The target is a nicotinamide-nucleotide amidohydrolase family protein from Nesterenkonia, or possibly one domain of it. The site of interest combines an arginine-bearing helix, an acidic loop and a proline-rich tail at the end of the chain.

Target sequence: MSPNRDDIELIQRMGHRGISLATAESLTAGALAARIAEVPGASVALLGGVIAYCNEVKQETLGVDSGLLEEKGAVDGEVAAQMAAGAAAACHAGIGVSTTGVAGPEPHQGKPVGTVYVGISADARVVGRYRLSLPEDCAECPAEEGLAGYRLLELDGDRASIRQASVEAALKLVRDLLHTEPAGLPEAP

Starting design, a 67-residue minibinder: SMTQEELVDKIYILLYRFYRAVDAGDEERAARLAEILLELIEESEDPRFEEIYEYIEEFRARYLAKQ

Here is the predicted structure of the unmutated complex.
């Protein structure tokens, strides 16, 4: 299967900039990382990922707050943002991206089928170097140093199409984050 | 001792903190970060920081003139 042209451009841009990526995947269960790995030379950007299919892995491996998981459940924007940051920390990547949502056929924890959060994080080094900011349609979440946030999707279709659309949306969020090229000078006060 | 890569990474982390302090109006914190940044950038001898060095130096000068 030939890699997608947008995926090739993303990986090349990340490699050129020395920016690495890690994935945290719930509903996509490795399909996001596999999609990225279709690009020849993906290792210039993709360092690794965690399939965090259960809450224990989200909590213990990715460091997602247990109180948040108890209160909101796994299908939540702040959970997605923490998953992204946790995968980036675990893999020592500059950017993390995550997926958590309801692929169906049944609703989950009061959320309808097709409810998907894509989380994103970037560490202080990458944010400082490239003066990154979240896309306008992202909700901002707390971050110790750097940025974190998420995008909510309301997807239609069956389980397979929802999982595939989640992969596309995660890659689009990474592209959107990196679309803001710095001017010749860093933005300074 | 710090490798060149580690020094450059540290500079970028401190730049993030500096911009955040300026955006928040915390001029005292920004000035403290400016002092550290100027030293590290000089130590790096890395030309990519030339323009930001001048900006930080001007920020520090303006801050000191207010004291």
């Amino acid at each position: 299967m030939s890699p997608n042209r947008d995926d090739i451009e993303l990986i090349q841009r990340m490699g050129h900039r020395g920016i690495s990526l890690a994935t945290a995947e719930s509903l996509t269960a490795g399909a996001l990382a596999a999609r990225i790995a279709e690009v020849p030379g993906a290792s210039v950007a993709l360092l690794g990922g965690v399939i965090a299919y259960c809450n224990e892995v989200k909590q213990e491996t990715l460091g997602v707050d247990s109180g948040l998981l108890e209160e909101k459940g796994a299908v939540d924007g702040e959970v997605a943002a923490q998953m992204a940051a946790g995968a980036a920390a675990a893999c020592h990547a500059g950017i993390g991206v995550s997926t958590t949502g309801v692929a169906g056929p049944e609703p989950h924890q009061g959320k309808p089928v097709g409810t998907v959060y894509v989380g994103i994080s970037a560490d202080a080094r990458v944010v400082g170097r490239y003066r990154l900011s979240l896309p306008e349609d992202c909700a901002e979440c707390p971050a110790e140093e750097g940025l974190a946030g998420y995008r909510l999707l309301e997807l239609d279709g069956d389980r397979a199409s929802i999982r595939q659309a989640s992969v596309e949306a995660a890659l689009k969020l990474v592209r959107d984050l990196l679309h803001t090229e710095p001017a010749g000078l860093p933005e300074a006060p | 001792s710090m490798t060149q890569e580690e020094l450059v990474d540290k500079i970028y982390i401190l730049l993030y903190r500096f911009y955040r302090a300026v955006d928040a109006g915390d001029e005292e914190r920004a000035a403290r970060l400016a002092e550290i940044l100027l030293e590290l950038i000089e130590e790096s001898e890395d030309p990519r920081f030339e323009e930001i060095y001048e900006y930080i130096e001007e920020f520090r000068a303006r801050y000191l003139a207010k004291q």

On the target, the helix includes A124, R125, V127, G128 and R129, with R131 just beyond. The loop runs from A143 to E145 and leads into a strand at G146, and the tail spans L185 to P189. All structures and binding changes here are computed predictions, unconfirmed by measurement. Each trial edits the baseline, meaning the best binder so far. The first baseline is the starting design, which cannot be placed on the target with confidence.

Judge the variant with R to E at position 48: does predicted binding drop? No, it climbs. The binder now has a defined position, with E48 in its third helix forming a salt bridge to target R129. Replacing a positive side chain with a negative one plausibly turns repulsion into attraction. This variant becomes the baseline.

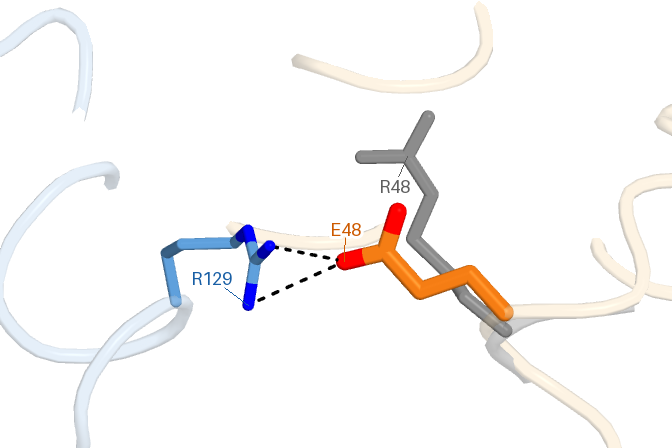
R to E at binder position 48 is shown near target R129, with the old side chain gray, the new one orange and the target blue. The close-ups each come from a single predicted structure, whose polar contacts are dashed; some don't hold up in repeat predictions, and the text doesn't count them.

Is E to D at position 48 expected to enhance or reduce affinity? It is expected to do neither, so the baseline keeps E48. Aspartate is one carbon shorter and makes no lasting contact with target R129. Since losing the salt bridge costs little, the charge here may matter more than the exact pairing.

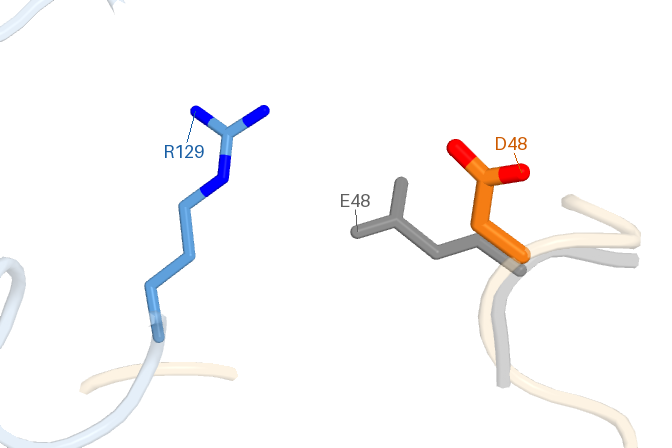
E to D at binder position 48, beside target R129.

True or false: combining Y to D at position 12, R to D at 17, F to L at 59 and R to S at 62 weakens predicted binding. True, and by a lot, so the baseline stands. In its first helix, Y12 lies against target R125 and R129, and R17 pairs with target E145. In its third, F59 and R62 meet the target's tail. The variant has no reliable placement. Lost packing and an acid facing E145 could both contribute, but the trial cannot separate the edits.

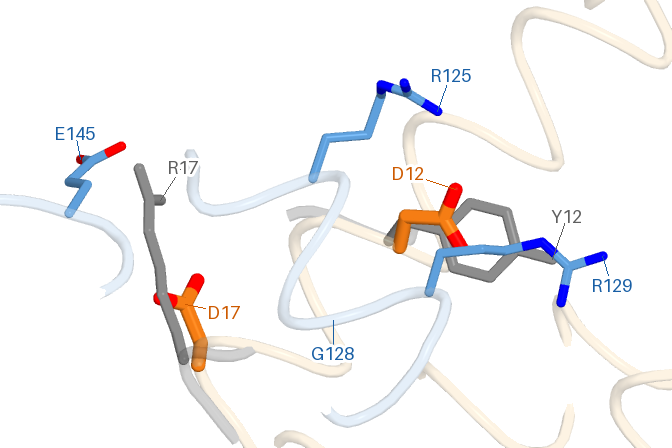
Y to D at binder position 12 and R to D at 17, with target R125, G128, R129 and E145.

Should a variant with D to Y at position 9, I to E at 13, R to K at 17 and Y to M at 55 keep, gain or lose binding? It is predicted to lose heavily and is set aside. In the baseline, D9 and I13 touch target R125, R17 pairs with E145, and Y55 rests on L185 and P186 while hydrogen-bonding to the P186 backbone. Methionine lacks tyrosine's ring and hydroxyl, one of several possible reasons why no convincing complex emerges.

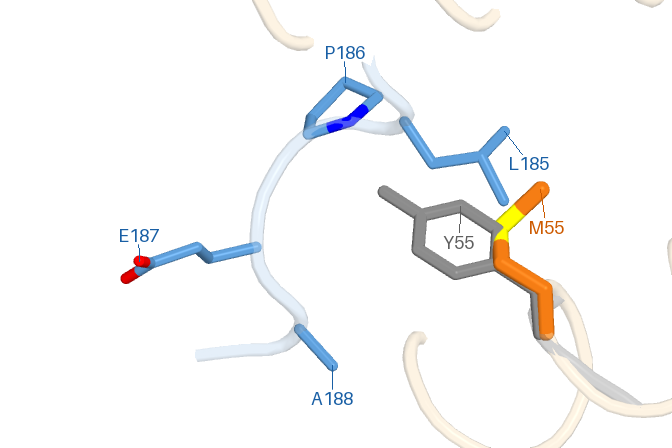
Y to M at binder position 55, overlaid on the earlier pose, with target L185 through A188.

Would a variant with Y to I at position 12, R to K at 20, E to R at 48 and E to F at 58 be preferred over the baseline? No, the baseline is predicted to bind far better and stays. The variant's position is uncertain. Binder R20 and E58 have no steady contacts at this stage, so suspicion falls on removing the Y12 ring from the target's arginines and restoring a positive charge near R129, though neither is tested alone here.

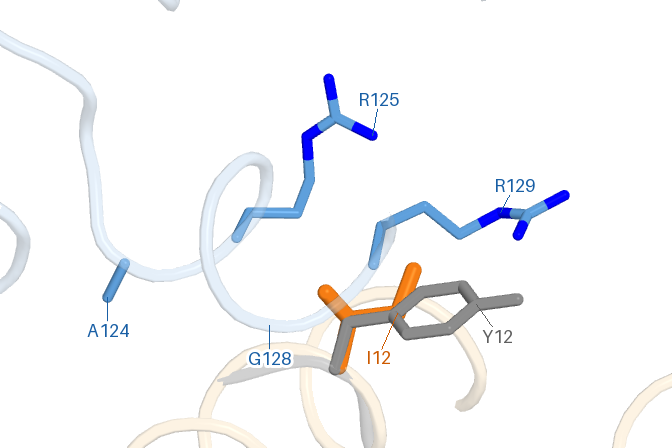
Y to I at binder position 12, overlaid on the earlier pose, with target A124, R125, G128 and R129.

Judge I to K at position 13 together with E to Y at 48: does modelled binding drop? Yes, sharply, and both edits are discarded. They replace the isoleucine lying against target R125 and the glutamate paired with R129, and the binder no longer docks convincingly. Both make the binder more positive, which may suit this arginine-bearing helix poorly.

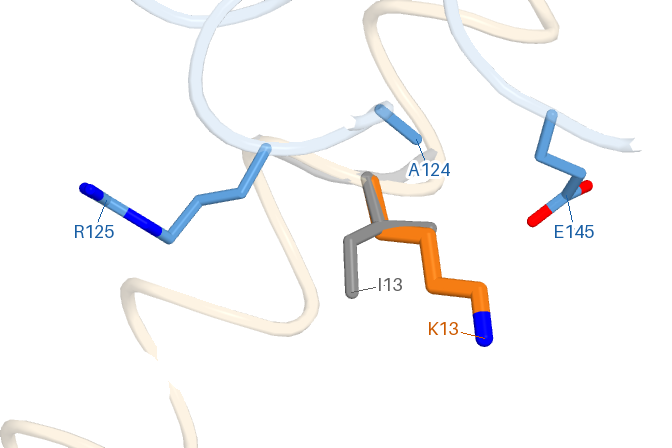
I to K at binder position 13, overlaid on the earlier pose, with target A124, R125 and E145.

Is Y to F at position 16, with Y to V at 19, expected to enhance or reduce affinity? It is expected to enhance it, and both edits enter the baseline. In the first helix, F16 keeps tyrosine's packing against target A124, V127, E145 and G146 but gives up the hydrogen bond to the G146 backbone. The smaller V19 touches target P186, whereas Y19 meets R131 and L185. Elsewhere, binder Y12 gains contact with G128, and binder R20 now hydrogen-bonds to the backbone of A143 and E144. Trimming these side chains may let the helix settle better, though neither edit can take sole credit.

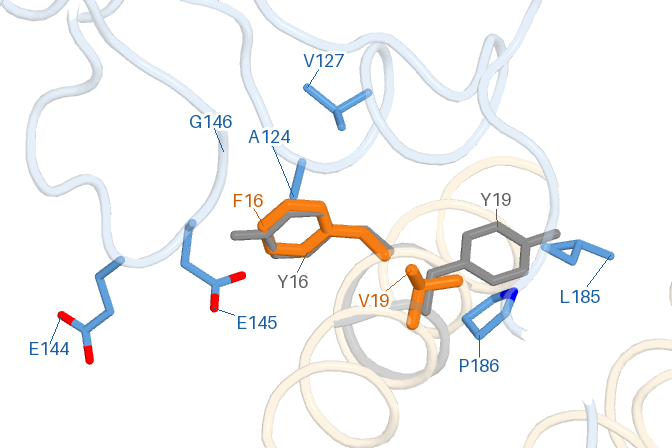
Y to F at binder position 16 and Y to V at 19, with target A124, V127, E144 through G146, L185 and P186.

True or false: D to M at position 9 plus R to K at 20 makes a weaker binder. True, it is predicted to be much weaker, so the baseline is unchanged. Binder D9 sits against target R125, and R20 hydrogen-bonds to the backbone of A143, E144 and G146. The variant lacks a dependable pose. Lysine probably cannot span that backbone as arginine's broad guanidinium group does, although removing the acid beside R125 may also matter.

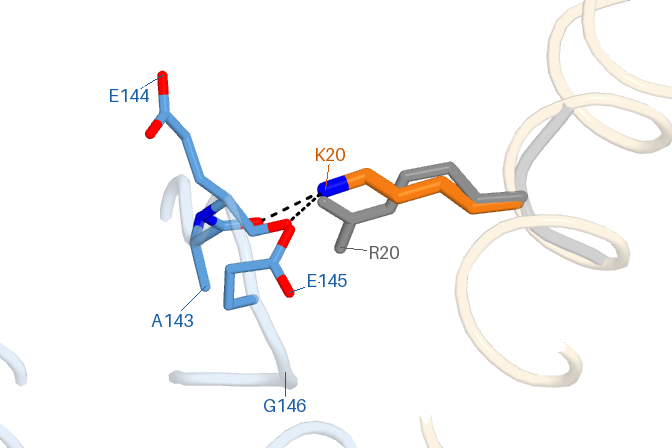
R to K at binder position 20, with target A143 through G146.

With Y to W at position 55 and K to E at 66, is binding expected to hold, rise or fall? It is expected to fall steeply, and neither edit is kept. Binder Y55 packs and hydrogen-bonds along the target's tail, while K66 only grazes P189. After the edits, no clear placement remains. Tryptophan may be too bulky, or glutamate may be unwelcome near the tail's acidic end.

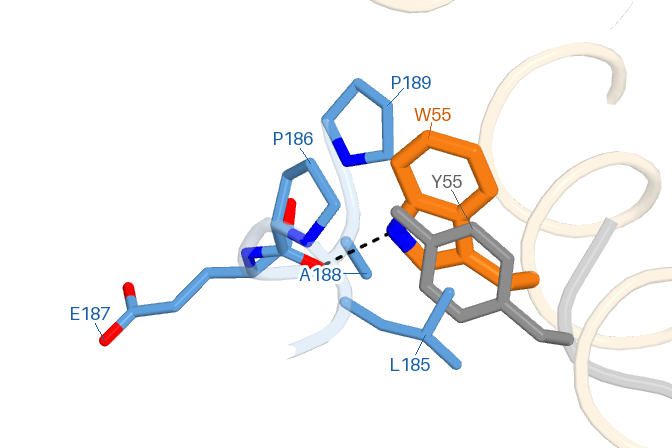
Y to W at binder position 55, with target L185 through P189.

Would Y to E at position 12, with K to Y at 66, be preferred for engaging the target? No, the baseline has far better predicted binding and remains. Its Y12 lies over target G128 and R129, and its K66 brushes P189, whereas the variant cannot be reliably positioned. An acid near arginines looks attractive, but the ring's flat surface may be worth more. The edit at 66 could share the blame.

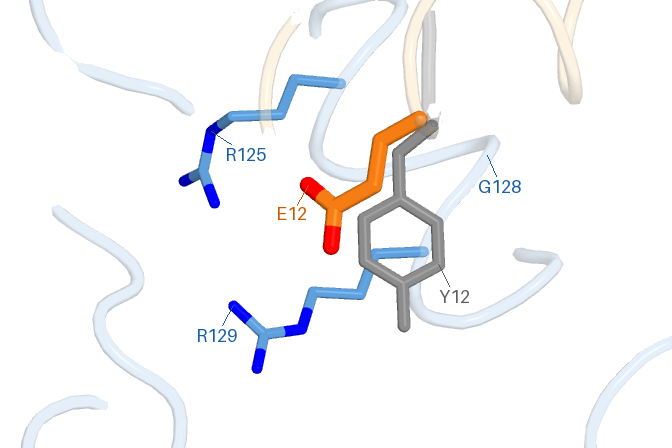
Y to E at binder position 12, overlaid on the earlier pose, with target R125, G128 and R129.

Judge L to F at position 15 combined with K to R at 66: does predicted binding drop? No, it rises, and this becomes the baseline. Binder L15 scarcely reaches target G128 and L185, while F15 sits against L185. Likewise, R66 turns a glancing contact with target P189 into packing and a backbone hydrogen bond. Either larger side chain, or both, may help by closing a gap.

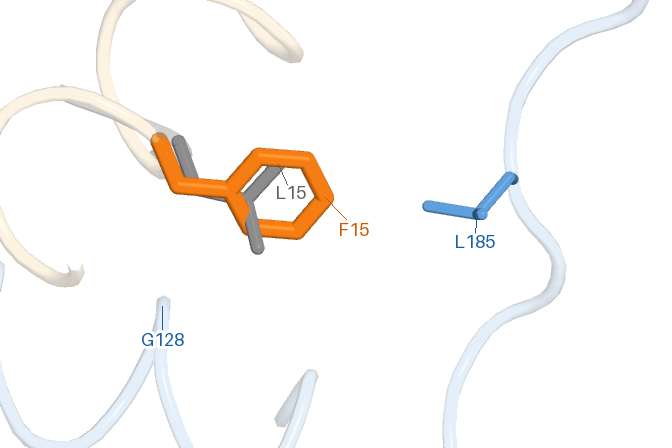
L to F at binder position 15, with target G128 and L185.

Is I to T at position 13, with V to L at 22, expected to enhance or reduce affinity? It is expected to reduce it, so the baseline holds. Binder I13 packs against target A124 and R125, but the smaller, polar T13 only skims them and E145. L22 keeps valine's contact with target P186 and also reaches P189, while binder R66 loses its packing there. The new contact apparently fails to offset the losses.

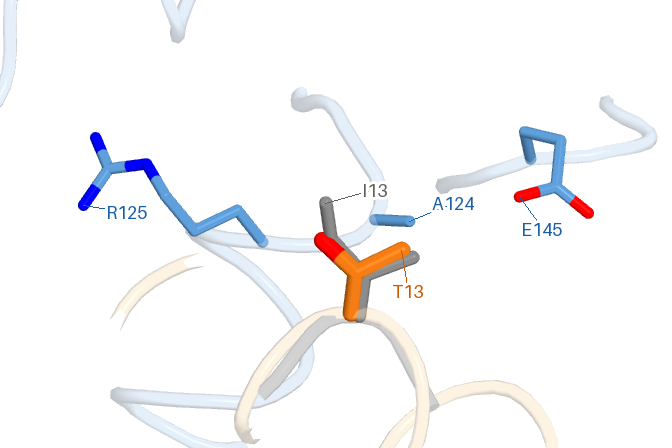
I to T at binder position 13, with target A124, R125 and E145.

True or false: R to N at position 17, E to S at 48, E to Y at 51 and F to Q at 59 together weaken computed binding. True, severely, and none is carried forward. The edits remove the partners in salt bridges to target E145 and R129, an acid lightly touching R131, and a ring against P189. No trustworthy pose survives, perhaps because the target's helix, loop and tail all lose support at once.

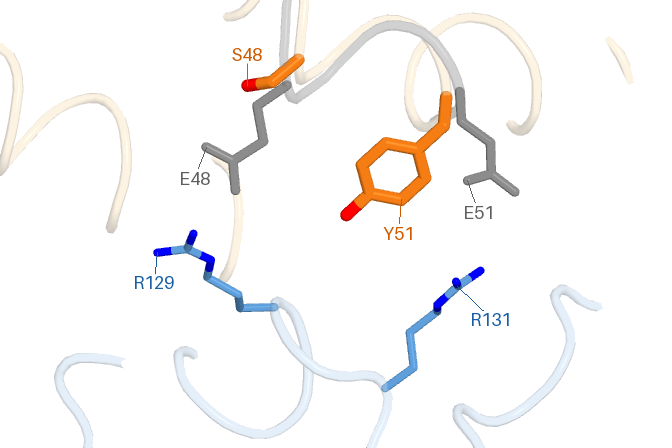
E to Y at binder position 51 and E to S at 48, overlaid on the earlier pose, with target R129 and R131.

Is a variant with R to W at position 17 and V to M at 22 likely to keep, gain or lose binding? A large loss is predicted, leaving the baseline in place. W17 still touches target E145 but cannot form arginine's salt bridge, while M22 adds P189 to the existing P186 contact. Binder R20 also loses its hydrogen bonds to the A143 and E144 backbone, and binder R62 its bond to A188. Nonpolar packing seems a poor substitute for these polar links.

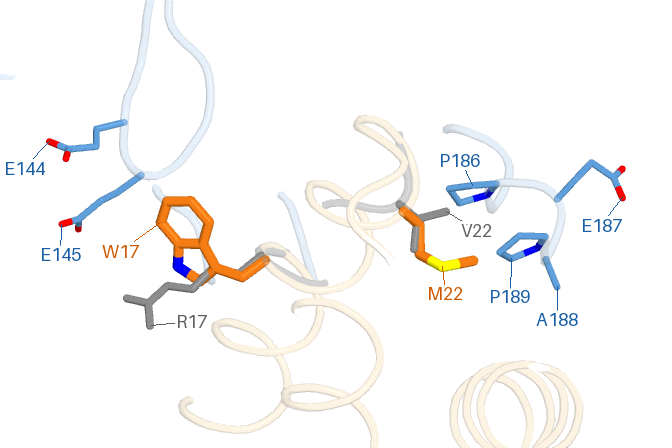
R to W at binder position 17 and V to M at 22, with target E144, E145 and P186 through P189.

Would a variant with D to K at position 23, F to L at 49, E to Q at 50 and R to K at 62 be preferred over the baseline? Yes, it is predicted to bind better and takes over. K23 rests on target P186, which D23 hardly reaches, and K62 packs against A188 in place of arginine's backbone hydrogen bond. Binder positions 49 and 50 make no steady target contact before or after. Less negative charge near the target's acidic tail may help, but these modest contact changes do not clearly explain the gain.

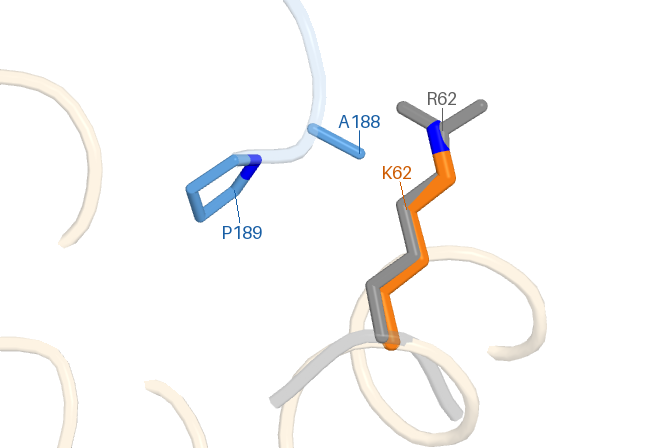
R to K at binder position 62, with target A188 and P189.

That variant is the best design overall, with a confidently modelled interface and far better predicted binding than the start.

Final sequence: SMTQEELVDKIYILFFRFVRAVKAGDEERAARLAEILLELIEESEDPELQEIYEYIEEFRAKYLARQ

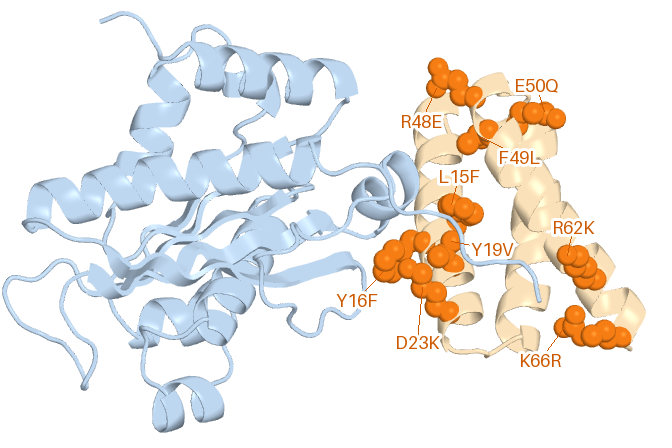
The whole final complex, with the target pale blue, the binder pale orange and side chains that differ from the start as orange spheres.

Around the target's helix, the predictions favor binder acids facing arginines: D9 with R125, E48 with R129 and E51 with R131. Aspartate also serves at position 48. Alongside these, they favor packing from aromatic Y12 and F16 and aliphatic I13. At the acidic loop, they favor arginines, R17 for the charge of E145 and R20 for the backbone. Along the tail, they favor rings at binder positions 15, 55 and 59, compact valines at 19 and 22, and long basic side chains at 23, 62 and 66.

The predictions argue against a positive charge at binder position 48, polar residues at 13, losing the ring at 12, and replacing R17, R20 or Y55. Most of these preferences are inferred from grouped edits and modelled contacts, since only position 48 is tested alone.